# Mutations in a nanobody designed against a glutaredoxin family protein

The target is a glutaredoxin family protein from a Gammaproteobacteria bacterium.

Target sequence: MASFWFSSLNKLILLTGKDCPLCDKAKSLFAEIDIGQLKLEELDIYSKRLYLDKYWDKIPVVLLQEKELCWPFESKDILEILDRNIKEI

Starting nanobody, numbered sequentially along the chain: QVQLVESGGGSVQAGGSLRLSCAASGYTDSIAFMAWFRQAPGKGDERVAVIFIRSGSTNYADSVKGRFTISQDNAKNTVYLQMNSLKPEDTALYYCASGTAPHSEVRSINWGQGTQVTVSS

Predicted structure:
């Protein structure tokens, strides 16, 4: 199977899981920002072994194409990766 | 550092029940979650159920909600999967996972070998 991240879809992904207070904080950061035409997709890392194997100790994680933004991060860090992605059209 | 041993698999007719066990041994004090996954031909590995040990919170795949129940016996470091109203599509290798909390000082993820469940029509 090709990697989920290899699909080249223009998605903004938040890797999360249940019972994760840091994930809740990350979600609230997205409520404060404008992500433009991107779609935020929340992915539960416990739903697939592939996700769990790679990210079990790292959530929350923001993915945009090939970029990973790992916790800790703030709204400005999210905006920064969004800004670079737009400029790389 | 943590070993996981599944048991309770077997063959059963559709509509039947089985109870799986996943026993953890070794350094178990830091386990934050335990989960059941299954592997069937052509479907990849799929989470069946997860339980977060401290809170007791659970989550299930939509395909098993109402039929399967995950539970824990912390005195034995064991989780169970009660599987009722079994269907042929539940046929799979069922295996468990355990891990520590994200960003914890102790970091561990462990996988069991699995136990086969076969449901005949």
């Amino acid at each position: 199977m090709a990697s989920f991240w290899f699909s080249s879809l223009n998605k903004l992904i938040l890797l999360t899981g249940k019972d994760c207070p840091l994930c809740d904080k990350a979600k609230s950061l997205f409520a404060e920002i404008d992500i433009g035409q991107l779609k935020l997709e929340e992915l539960d890392i416990y739903s697939k072994r592939l996700y769990l194997d790679k990210y079990w100790d790292k959530i929350p994680v923001v993915l945009l194409q090939e970029k990973e933004l790992c916790w800790p991060f703030e709204s400005k860090d999210i905006l920064e990766i969004l800004d670079r992605n737009i400029k790389e059209i | 550092q943590v070993q996981l041993v599944e048991s309770g698999g077997g063959s059963v007719q559709a509509g039947g029940s089985l109870r799986l066990s996943c026993a953890a041994s070794g350094y178990t004090d830091s386990i934050a979650f335990m989960a059941w996954f299954r592997q069937a031909p052509g479907k990849g590995d799929e989470r069946v159920a997860v339980i977060f040990i401290r809170s007791g919170s659970t989550n299930y795949a939509d395909s098993v909600k109402g039929r399967f129940t995950i539970s824990q016996d912390n005195a034995k470091n064991t989780v169970y999967l009660q599987m009722n109203s079994l269907k042929p599509e539940d046929t799979a290798l069922y295996y468990c996972a355990s891990g520590t909390a994200p960003h914890s000082e102790v970091r561990s993820i462990n996988w069991g070998q699995g136990t086969q469940v076969t449901v005949s029509s």

All structures are modeled, and every statement about binding is a prediction drawn from those models, not a measurement.

1. F52->I and S55->A in CDR2, with R107->K in CDR3, are predicted to impair binding. I52 still lies against target K18, D19 and Y46, and K107 preserves the salt bridge to target D57. Alanine, however, lacks the hydroxyl with which S55 hydrogen-bonded to target D19. That loss may matter, although binder S57 picks up a bond to D19 and no mutation is isolated.

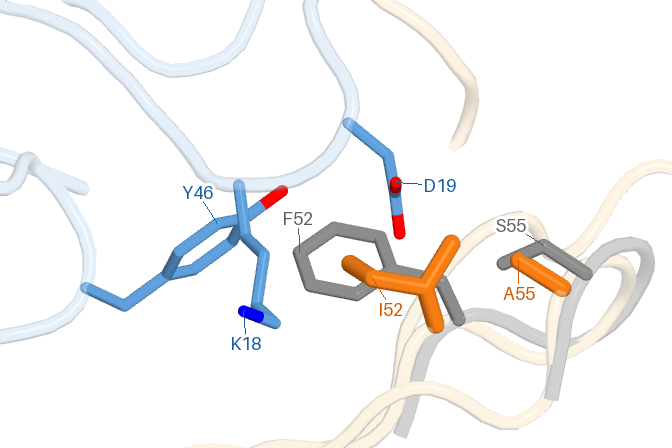
F52->I and S55->A beside target K18, D19 and Y46, with old side chains in gray, new ones in orange and target residues in blue. In every panel, a dashed line is a polar contact in that particular model; a bond that most other predictions lack is treated as absent in the text.

2. P102->K in CDR3 is predicted to be very harmful. The proline rests against target D57 and I59, whereas the lysine variant cannot be placed reliably on the target. A flexible, charged side chain may be a poor substitute for a ring that stiffens the loop and offers I59 a nonpolar surface.

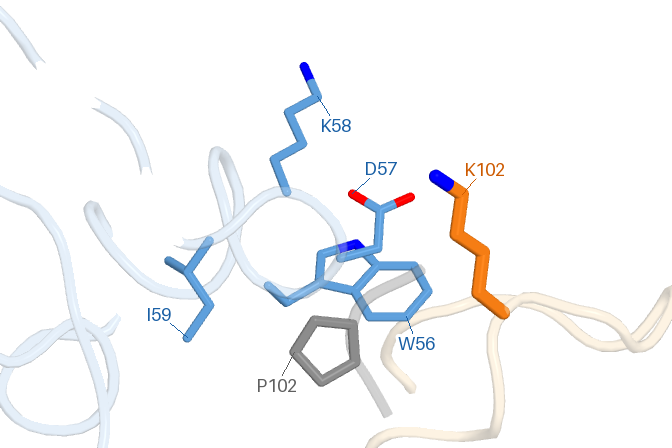
P102->K, laid onto the earlier pose, with target W56, D57, K58 and I59.

3. For F52->D, the predicted effect is strongly negative. The phenylalanine covers target K18, D19 and Y46, and with aspartate the model finds no dependable arrangement. Losing the ring while bringing a negative charge near D19 is a plausible cause.

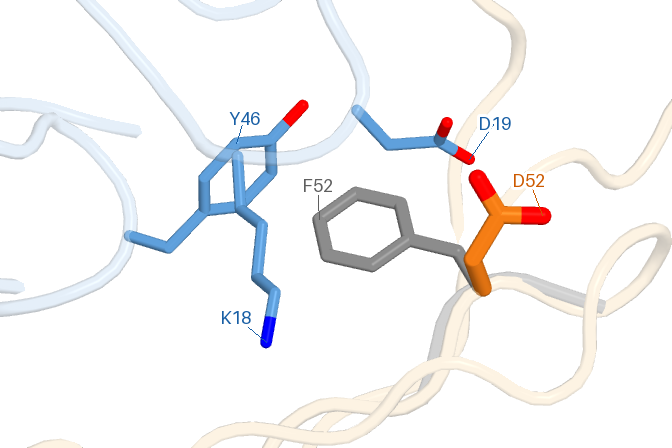
F52->D, laid onto the earlier pose, with target K18, D19 and Y46.

4. F33->Y in CDR1, with P102->K and S108->F in CDR3, comes out far behind in the prediction. F33 originally touches target Y46 and L52, and S108 grazes target W56, but the variant's placement is uncertain. P102->K had this effect alone, so little can be learned about its companions.

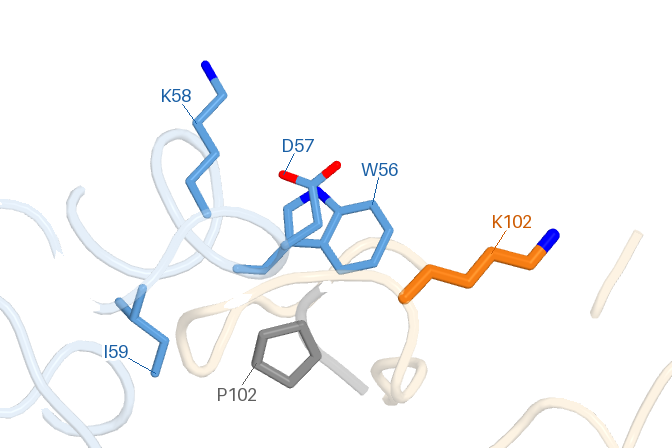
P102->K from this round, laid onto the earlier pose, with target W56, D57, K58 and I59.

5. Together, F33->L, F52->H and S108->P are predicted to impair binding severely. No trustworthy complex emerges. Both phenylalanines flanking target Y46 give way, one to a smaller aliphatic group and one to a more polar ring, while proline constrains the CDR3 backbone. Any of these could be responsible.

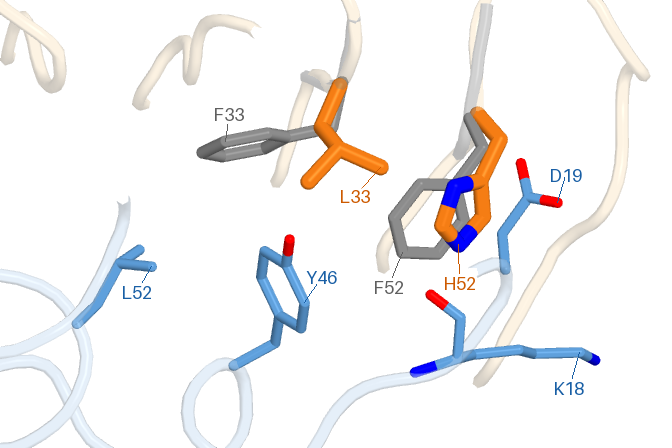
F33->L and F52->H, laid onto the earlier pose, with target K18, D19, Y46 and L52.

6. A32->H and F33->G in CDR1, with V106->Y in CDR3, are predicted to improve binding, and this design becomes the running best. H32 hydrogen-bonds to the backbone of target K18, where alanine made no lasting contact. G33 trades the ring's contacts with target Y46 and L52 for a backbone hydrogen bond to Y46, which now also meets binder A35 and V50. Removing the ring seems to let Y46 settle into the nanobody's surface. Position 106 stays clear of the target, though the three contributions cannot be separated.

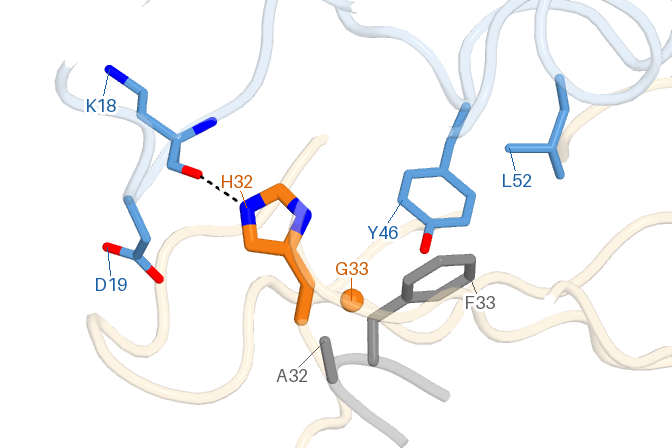
F33->G and A32->H with target K18, D19, Y46 and L52.

7. The prediction puts G33->S, G99->A and P102->D far behind the running best. Both glycines had made backbone hydrogen bonds to target Y46, and the variant has no convincing placement. Added side chains may disturb that close approach, and D102 would bring a like charge toward target D57.

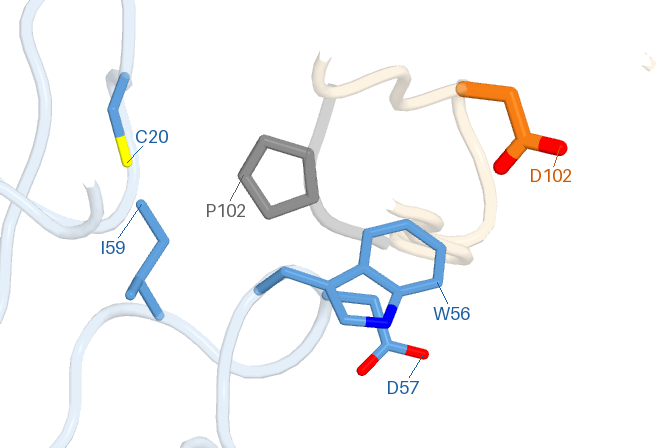
P102->D, laid onto the earlier pose, with target C20, W56, D57 and I59.

8. G33->I, P102->F and S108->V have a strongly negative predicted effect. The model cannot settle on a complex, so contacts offer no explanation. All three additions are hydrophobic, but they may come at the price of glycine's close fit to target Y46 and proline's hold on the shape of CDR3.

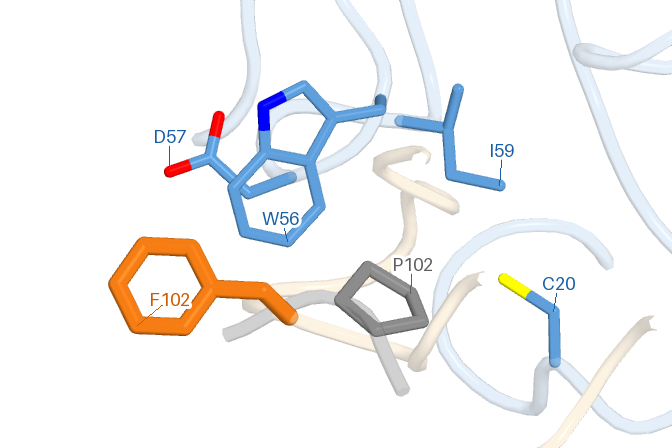
P102->F, laid onto the earlier pose, with target C20, W56, D57 and I59.

9. S55->N in CDR2, with A97->T and I109->L in CDR3, is predicted to be harmful. T97 meets target Y46 more fully than alanine did, and L109 keeps the contacts with target L52 and W56. N55, however, loses the serine's backbone and side-chain hydrogen bonds to target D19, and neighboring binder R54 also lets go of D19. The weakened CDR2 attachment is the likeliest cost.

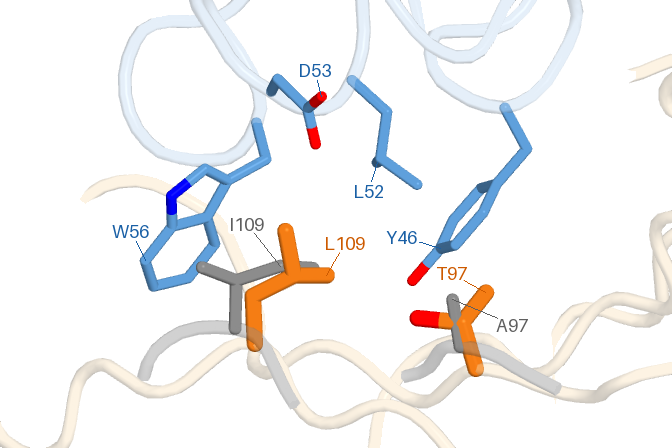
I109->L and A97->T with target Y46, L52, D53 and W56.

10. On its own, I109->L is predicted to be helpful, and it is carried forward into the running best. Both isomers lie against target L52 and W56, so the contacts do not explain the gain. Leucine branches farther from the backbone and may fit this hydrophobic patch more comfortably.

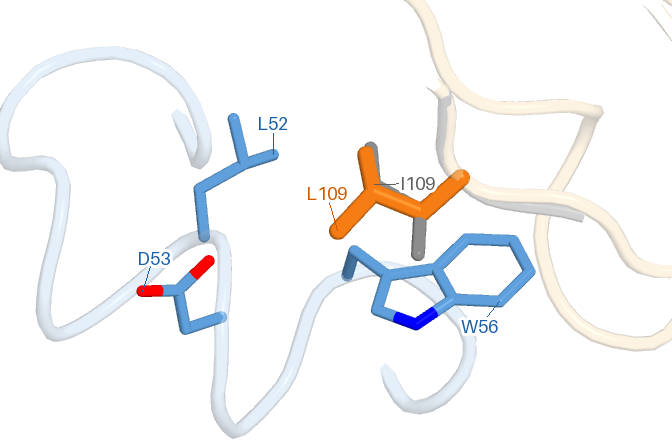
I109->L with target L52, D53 and W56.

11. S55->N alone is predicted to impair binding greatly. The asparagine only brushes target K18 and D19, and the bonds from binder positions 54 and 55 to D19 disappear, as in round 9. Farther away, binder H103 loses its backbone pairing with target D57 and its contact with target W71. Polarity alone seems insufficient here, with serine's short hydroxyl better placed for the aspartate.

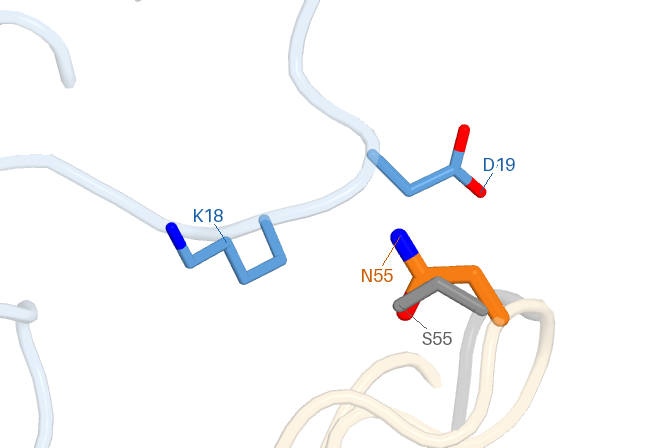
S55->N with target K18 and D19.

12. With S55->F, P102->N and S108->N, the design falls far behind in the prediction. Its position on the target is unresolved. The mutations remove both the hydroxyl that engages target D19 and the proline beside target I59, and either loss could account for the result.

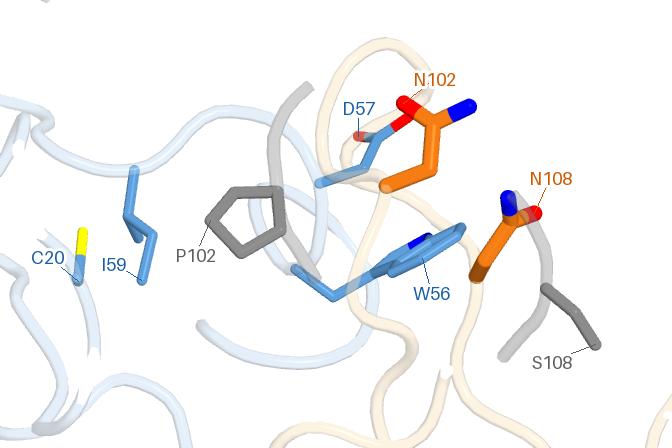
P102->N and S108->N, laid onto the earlier pose, with target C20, W56, D57 and I59.

13. A35->W, V50->Y and T100->W, one in each CDR, are predicted to be highly harmful. W35 adds contact with target L52 and Y50 hydrogen-bonds to target D44, both still touching target Y46, while W100 remains peripheral. Yet binder H32 and G33 lose their bonds to target K18 and Y46, and framework D45 loses its salt bridge to target R49. Bulky rings around Y46 probably displace the interface more than they enrich it.

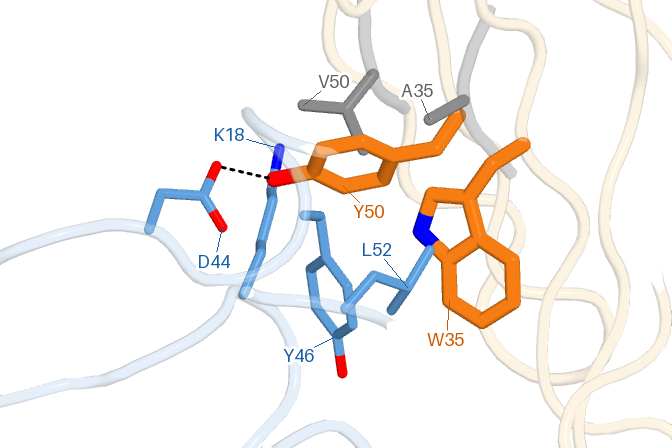
V50->Y and A35->W with target K18, D44, Y46 and L52.

14. The predicted effect of S57->N in CDR2 is large and negative. The serine rests against target K18, whereas asparagine hydrogen-bonds to target D19. Meanwhile, binder G33 loses its bond to target Y46, and framework R47 its salt bridge to target D44. The new bond appears to come with a shift that sacrifices more valuable interactions.

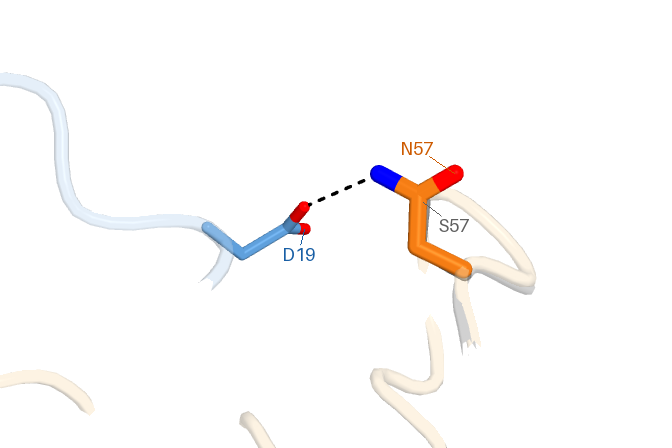
S57->N with target D19, the old binder laid onto the new pose.

15. G33->V comes out behind in the prediction. Valine touches target Y46 but gives up glycine's backbone hydrogen bond to it. Binder A35 also parts from Y46, and the bond from H32 to target K18 and the salt bridge from R47 to target D44 are lost. Even a modest side chain seems to keep the tyrosine from seating closely.

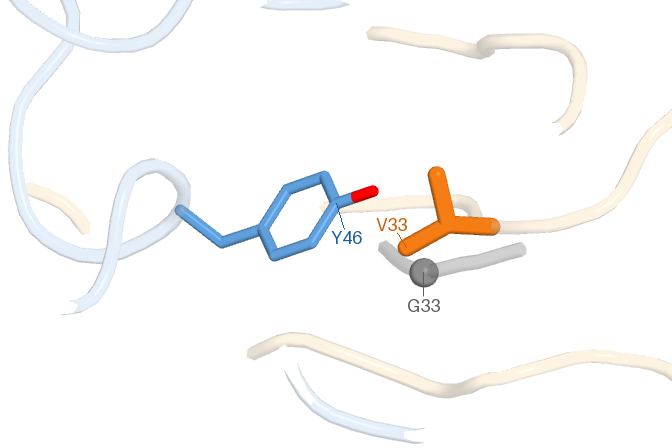
G33->V with target Y46.

16. S108->L is predicted to impair binding sharply. Like serine, leucine only skims target W56, and the sole notable loss is between binder H103 and target W71. The contacts hardly explain so large an effect, which may reflect a change in the shape of CDR3.

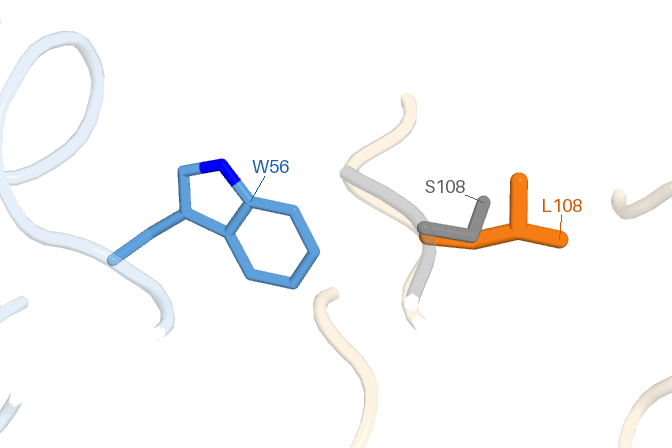
S108->L with target W56.

17. For G33->I, F52->Y and L109->T, the predicted effect is heavily negative. No reliable binding geometry is found. Isoleucine may crowd target Y46, tyrosine adds a hydroxyl to a ring already surrounded by target G17, K18, D44 and Y46, and threonine offers target L52 and W56 less nonpolar surface. Their separate costs are unknown.

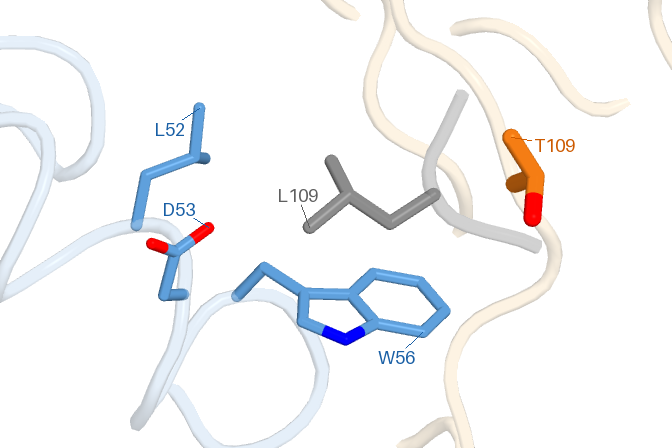
L109->T, laid onto the earlier pose, with target L52, D53 and W56.

18. G33->S and A35->V in CDR1, with I53->W in CDR2, are predicted to be harmful. S33 hydrogen-bonds to target Y46 and V35 still touches it, while W53 finds no stable partner. As in round 15, binder H32 loses its bond to target K18 and R47 its salt bridge to target D44. The shared pattern suggests that a side chain at position 33 unsettles this region.

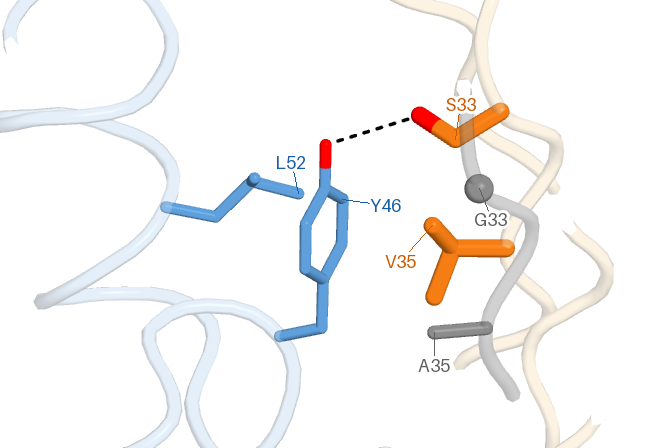
G33->S and A35->V with target Y46 and L52.

19. P102->W comes out behind the running best in the prediction. Tryptophan keeps contact with target I59, leaves D57, reaches G17, C20 and I45, and hydrogen-bonds to the backbone of K18 and D19. Binder H32 and R54, however, lose their own bonds to K18 and D19, and binder N59 its bond to target D44. A large ring can thus be accommodated, but apparently at the expense of CDR1 and CDR2.

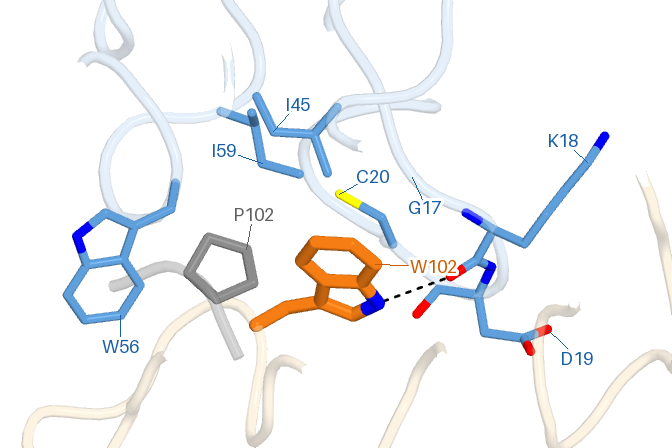
P102->W with target G17, K18, D19, C20, I45, W56 and I59.

The best design overall is that of round 10, carrying A32->H, F33->G, V106->Y and I109->L. It is predicted to bind far better than the starting nanobody, and its interface is modeled with confidence.

Final sequence: QVQLVESGGGSVQAGGSLRLSCAASGYTDSIHGMAWFRQAPGKGDERVAVIFIRSGSTNYADSVKGRFTISQDNAKNTVYLQMNSLKPEDTALYYCASGTAPHSEYRSLNWGQGTQVTVSS

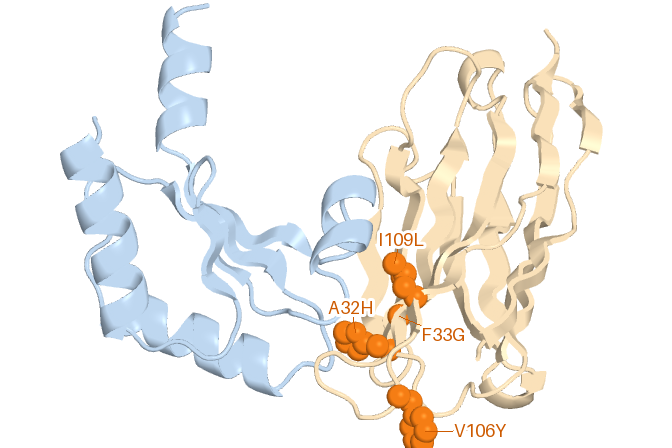
The whole final complex, with the target in pale blue, the binder in pale orange and side chains that differ from the start as orange spheres.

The predictions favor a binder that leaves room for target Y46, with glycine at positions 33 and 99 for backbone hydrogen bonds, small nonpolar residues at 35 and 50, and phenylalanine at 52. Along the target's K18–D19 loop, they favor histidine at binder position 32 and short serines at 55 and 57. In CDR3, they favor proline at 102 against target D57 and I59, serine at 108, and leucine at 109 against target L52 and W56.

Other modeled contacts are retained from the start without being tested singly. Binder H103 lies among target L22, K58 and W71, and binder F37 and W111 cover target R49 and L52. Salt bridges join binder D45, R47 and R107 to target R49, D44 and D57, respectively.

The predictions argue against bulk around target Y46, an acidic residue at binder position 52, longer side chains at 55, 57 or 108, and replacement of P102. A new contact is a poor bargain in these models when it displaces the existing hydrogen bonds and salt bridges.